# Fitting a minibinder to a bacterial TIR domain

Let's begin on the surface of our target, a bacterial TIR domain-containing protein. The binder covers a patch of helices and loops where aromatic and aliphatic side chains lie among charged ones. Every structure and binding effect here comes from computation, not measurement.

Here is the target: MAYRSRVYACFDGDSDIRYYYLMKAWKQSDYTSFTFSDAHDLNYAFDSSQRESILAQLRTRFDSSKTFVILIGDRTRLLRKFVPWEIDQAISRKLPIICVNLSNLREMDSQRCPDKLKVALAIHIPFGQKILEYALDNWPASAESHRKAGQTGPFHFKPEVYTRLGL

And here is the starting binder, 76 residues with three helices: QRPELRPLTPRQQEILARYRAERERIRANYQARVARGEMDPATVARKMANYESAIDLMARYMRTPGGLDAVLRELQ

The binder's second helix lies across the target's Ile17, Arg18, Tyr21, Leu22 and Ala25. Its first helix reaches target Gln28 and Tyr44, and its third meets target Trp26 and Phe127. Each round makes changes to the best binder so far, the current lead.

## Along the first and second helices

We start in the first helix. If Ile15→Gln and Arg18→Ser are made, the binder is predicted to bind the target worse. Binder position 15 rests against target Gln28 with either side chain, and position 18 has no lasting contact either way. Elsewhere, binder Lys47 gains target Tyr44, while binder Leu57 loses target Leu22. That lost hydrophobic contact may matter, but the cause is unclear. We keep the starting design.

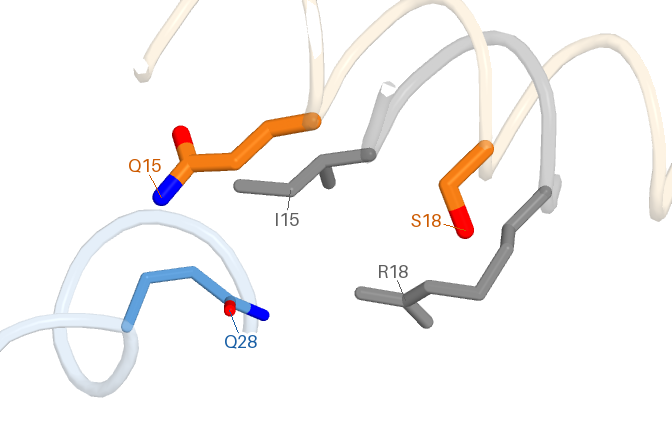
Ile15→Gln and Arg18→Ser, with old side chains gray, new ones orange and target Gln28 blue. Throughout, dashed lines are the polar contacts of just the one model drawn; a bond that most other predictions lack is treated as absent in the text.

Adding Pro3→Leu and Tyr61→Phe should make binding weaker. Loop position 3 stays off the target. In the second helix, Phe61 covers target Leu22, Ala25 and Trp26 just as tyrosine does, so the contacts don't explain the loss. Neither change stays.

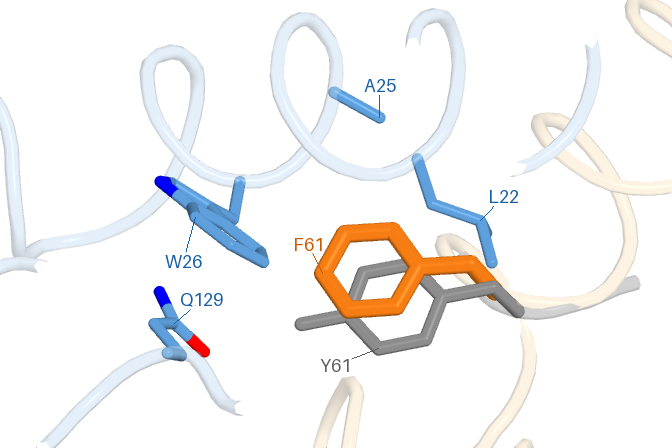
Tyr61→Phe beside target Leu22, Ala25, Trp26 and Gln129.

In this model, Ile26→Tyr with Leu57→Phe appears to leave the binder worse at binding. In the current lead, Ile26 leans on target Tyr44, and Leu57 on target Arg18 and Leu22. The larger rings may not fit, but the variant can't be placed reliably, so that is a guess. We drop both.

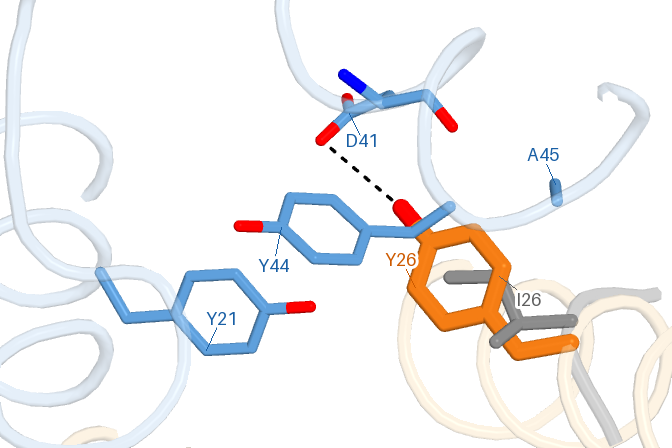
Ile26→Tyr with target Tyr21, Asp41, Tyr44 and Ala45.

All told, the Arg46→His and Leu72→Glu variant is predicted to bind far more weakly, and we set it aside. Its placement is uncertain, but we know what it risks: a salt bridge from second-helix Arg46 to target Asp14, and third-helix Leu72 against target Phe127. Histidine is short and mostly neutral, and glutamate is costly to bury, so either could hurt.

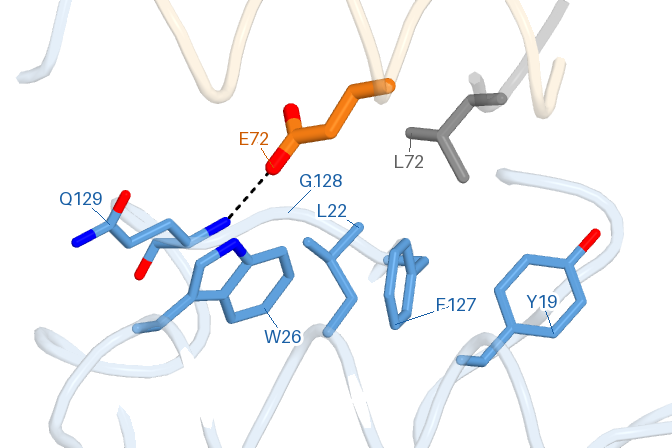
Leu72→Glu with target Leu22, Trp26, Phe127 and their neighbours.

## Around the target's Ala25, Arg18 and Tyr44

Once Glu22→His and Met62→Phe are in place, the binder is expected to bind more tightly. In the second helix, methionine only grazes target Ala25, whereas phenylalanine settles against it. First-helix position 22 trades a glancing contact with target Tyr21 and Lys24 for one with target Asp41 and Tyr44. Binder Leu68 also gains target Leu22 and Phe127, although binder Tyr30 loses target Tyr44. Fuller hydrophobic packing plausibly helps, and both changes enter the current lead.

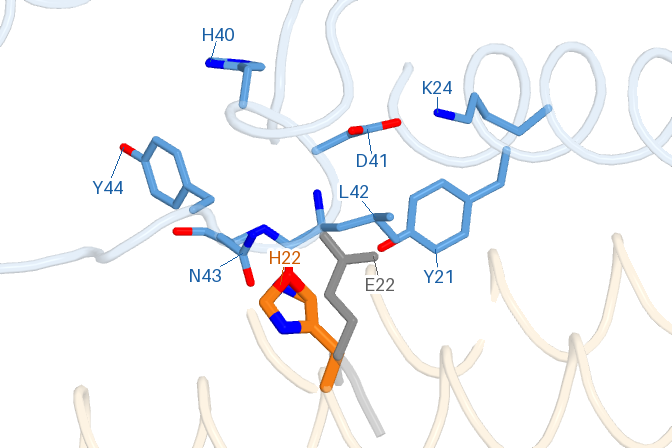
Glu22→His with target Tyr21, Lys24, Asp41, Tyr44 and nearby residues.

If we make Val34→Ala and Ser53→Glu, the prediction is better binding. Position 34, in the first helix, makes no sustained contact before or after. Serine 53 makes none either, but glutamate reaches from the second helix to lie against target Arg18 and form a salt bridge. That charge pairing is the likelier explanation, though the changes come together. We carry both forward.

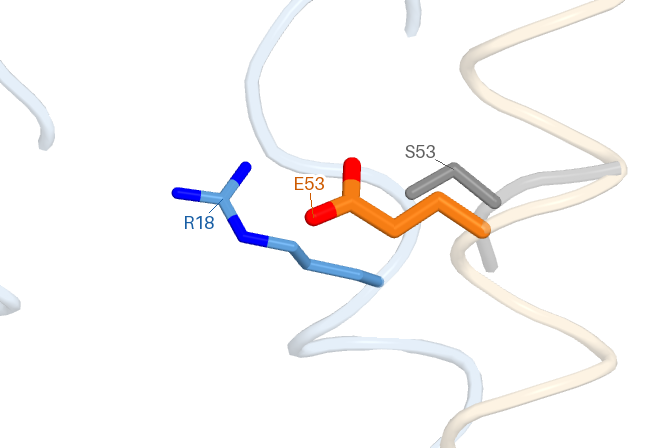
Ser53→Glu beside target Arg18.

Adding Glu4→Arg and Asn29→His should leave binding about the same. Loop position 4 remains clear of the target, and first-helix position 29 gives up its contact with target Tyr44, which suggests that contact is dispensable. The current lead stands.

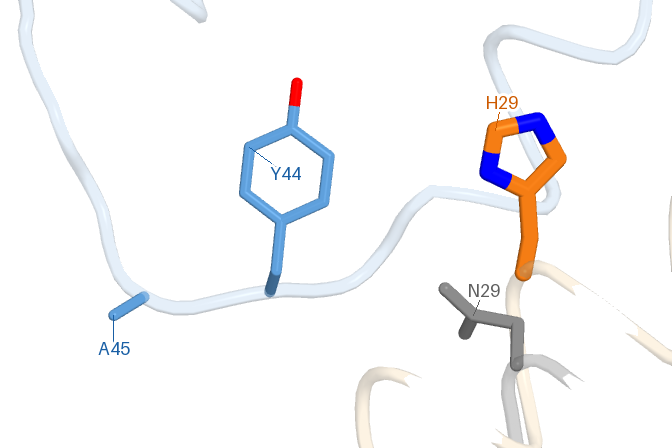
Asn29→His with target Tyr44 and Ala45.

In this model, Phe62→Ser with Val71→Ala appears to leave the binder far worse at binding. Serine loses the ring's contact with target Ala25, and alanine, in the third helix, loses valine's light touch on target Leu22. Binder Glu53 also lets go of target Arg18. Shrinking both side chains probably leaves the interface underfilled, and we discard the pair.

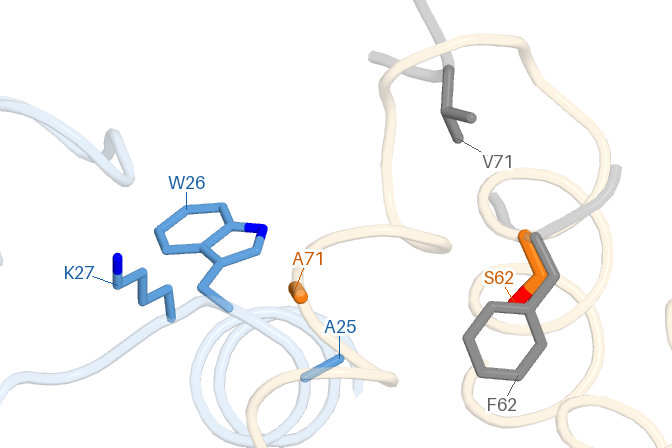
Val71→Ala and Phe62→Ser, with the old binder overlaid on the new pose, near target Ala25, Trp26 and Lys27.

Once Phe62→Asn and Leu68→Pro go in, the modelled binder holds the target more loosely. Asparagine merely brushes target Ala25 and Gln28. Leucine 68 lies among target Leu22, Trp26, Phe127 and Gln129, whereas proline only skims Trp26 and Gln129 and may distort the third helix. The binder shifts, and its Tyr61 gains a hydrogen bond to target Gln129, apparently too little compensation. We keep neither change.

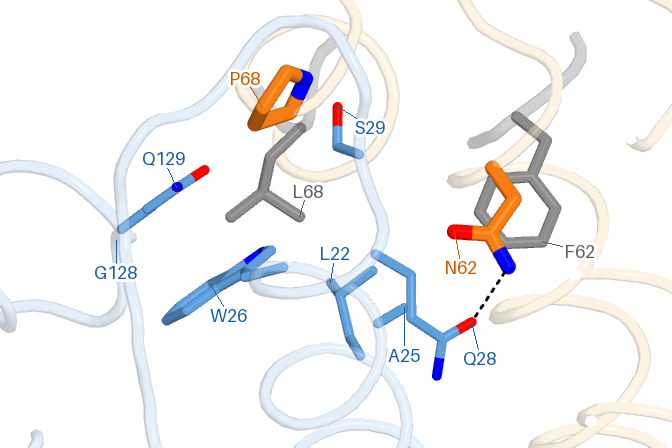
Leu68→Pro and Phe62→Asn with target residues including Leu22, Ala25, Trp26, Gln28 and Gln129.

## The second helix and the target's charges

If Arg46→Met and Leu57→His are made, we expect worse binding. Uncharged methionine loses the salt bridge to target Asp14, and histidine scarcely reaches target Arg18 and Leu22, where leucine sits snugly. Binder Asn50 also loses a hydrogen bond to target Asp14, and binder Glu53 its salt bridge to target Arg18. The polar network seems to loosen, so the current lead remains.

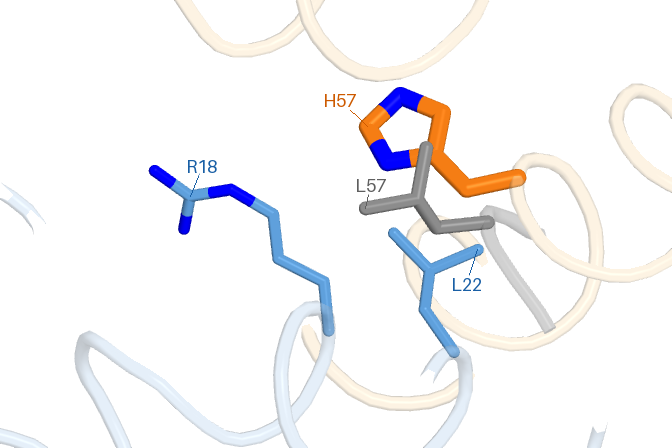
Leu57→His beside target Arg18 and Leu22.

All told, the Lys47→Ala and Glu53→Pro variant is computed to bind far more weakly. No dependable bound structure emerges. Still, neither new residue can make the old salt bridges, to target Asp14 and Arg18 respectively, and proline may kink the second helix. We leave both behind.

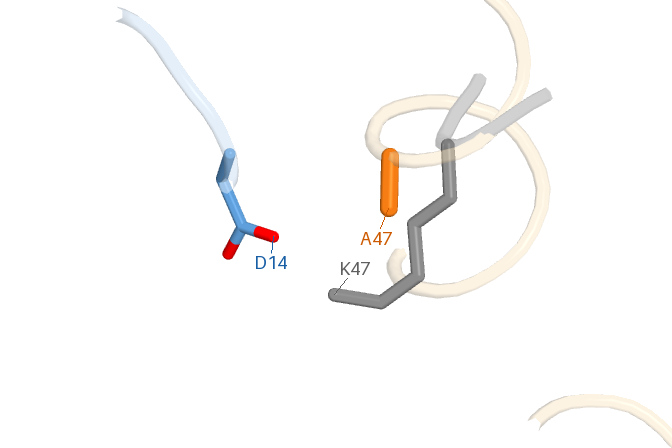
Lys47→Ala beside target Asp14.

## The flanking first and third helices

Adding Asn29→His and Val71→Phe should make binding tighter. Phenylalanine rests against target Leu22, which valine hardly reaches. Histidine exchanges asparagine's packing against target Tyr44 for faint contacts with target Tyr44, Ala45 and Asp47. Binder Asp69 now meets target Gln129 and hydrogen-bonds to the backbone of target Lys130. Since the earlier pair containing His29 makes little difference, Phe71 looks the likelier contributor, though it is never tested alone. Both join the current lead.

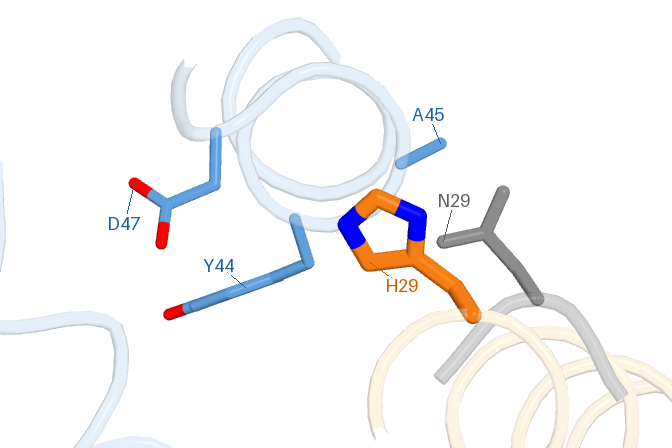
Asn29→His with target Tyr44, Ala45 and Asp47.

In this model, Ile15→Val with Leu68→Tyr appears to make binding far worse. Valine keeps the contact with target Gln28. Tyrosine lies against target Trp26 and residues 127 to 129, but lacks leucine's contact with target Leu22 and its backbone hydrogen bond to target Gln129. The binder shifts, perhaps to accommodate the ring. Its Asp69 trades target Gln129 for a salt bridge to target Lys130, and its Arg33 loses one to target Asp47. We pass on both.

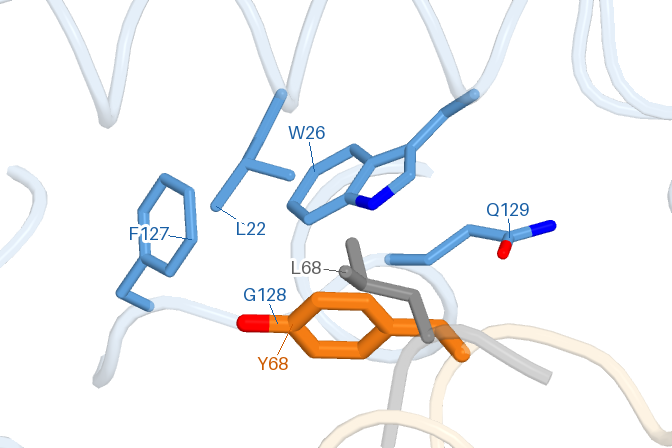
Leu68→Tyr among target Leu22, Trp26, Phe127, Gly128 and Gln129.

Once Arg23→Tyr and Thr64→Ser are introduced, the binder is predicted to bind much as before. Neither site, one in the first helix and one in a loop, engages the target before or after. Binder Arg11 gains a hydrogen bond to the backbone of target Gln28, and binder Asp69 meets target Gly128, perhaps offsetting the lost salt bridge between binder Arg33 and target Asp47. The current lead is unchanged.

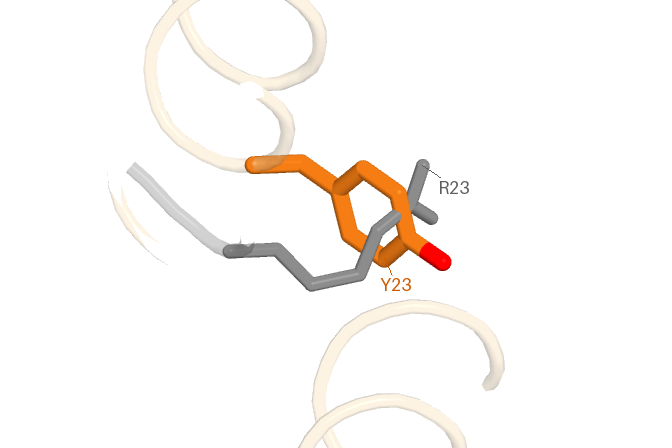
Arg23→Tyr, with no target residue near enough to draw.

If Arg11→Leu and Asp69→Asn are made, the binder is expected to bind far worse. In the first helix, leucine cannot supply arginine's hydrogen bond to target Gln28. In the third, aspartate hydrogen-bonds to the backbone of target Gln129 and Lys130, while asparagine only grazes that region. Binder Leu68 loses its backbone hydrogen bond there too. A carboxylate may suit those backbone groups better than a neutral amide. Neither change is kept.

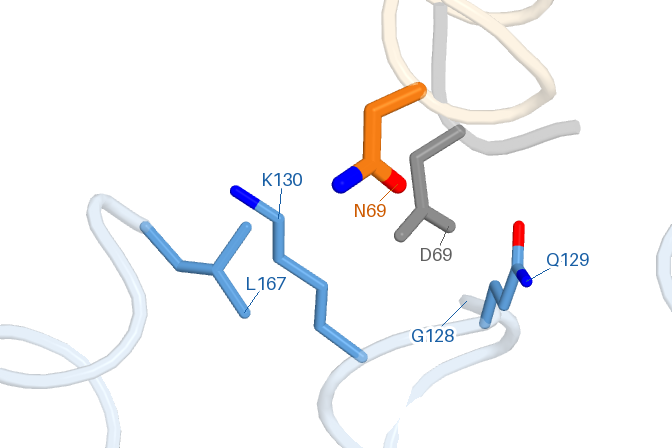
Asp69→Asn with target Gly128, Gln129, Lys130 and Leu167.

Adding Leu57→Asp and Asp69→Leu should make binding far weaker. Position 57 swaps packing against target Arg18 for a salt bridge, while position 69 loses its hold on target Gln129 and Lys130. Binder Arg11 gains a hydrogen bond to the backbone of target Gln28, but binder Arg33, Asn50 and Leu68 lose interactions with target Asp47, Asp14 and Leu22, respectively. The gains apparently cannot cover the losses, and we reject the pair.

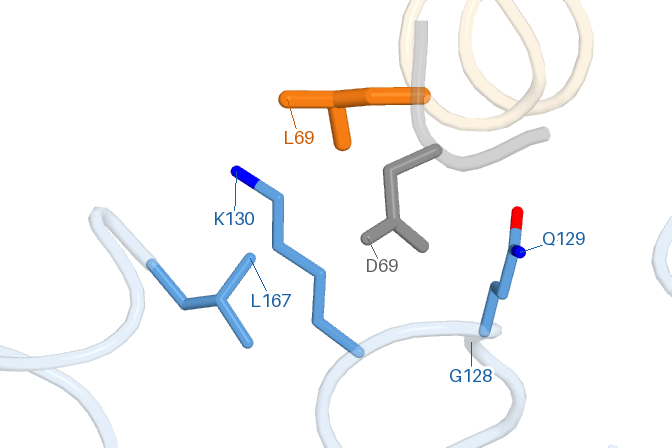
Asp69→Leu with target Gly128, Gln129, Lys130 and Leu167.

## The whole interface

The best design carries Glu22→His, Asn29→His, Val34→Ala, Ser53→Glu, Met62→Phe and Val71→Phe. It is predicted to bind far better than the start, with a confidently modelled interface.

Here is its sequence: QRPELRPLTPRQQEILARYRAHRERIRAHYQARAARGEMDPATVARKMANYEEAIDLMARYFRTPGGLDAFLRELQ

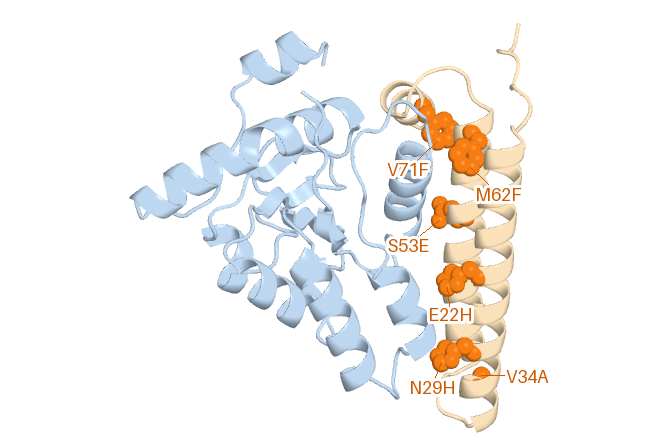
The final complex, with the target pale blue, the binder pale orange and side chains that differ from the start as orange spheres.

So what does this target want? The predictions favor a hydrophobic centre. Binder Tyr19, Tyr51, Ala54, Ile55 and Met58 gather around target Tyr21, and aromatic rings at binder positions 61, 62 and 71 cover target Leu22, Ala25 and Trp26. Leucines suit binder positions 57, 68 and 72, against target Arg18, Trp26 and Phe127.

Around that centre, they favor matched polar groups: binder Arg46, Lys47 and Asn50 at target Asp14, binder Arg33 at target Asp47, binder Arg11 at target Gln28, and binder Asp69 at the backbone of target Gln129 and Lys130. Binder Glu53 suits target Arg18, although the final model shows packing there without the salt bridge.

Because the changes come in pairs, single-position lessons remain inferences. With that caution, the predictions favor avoiding small polar residues at binder position 62, replacements for those three leucines, prolines in the contacting helices, and removal of the charges that face the target.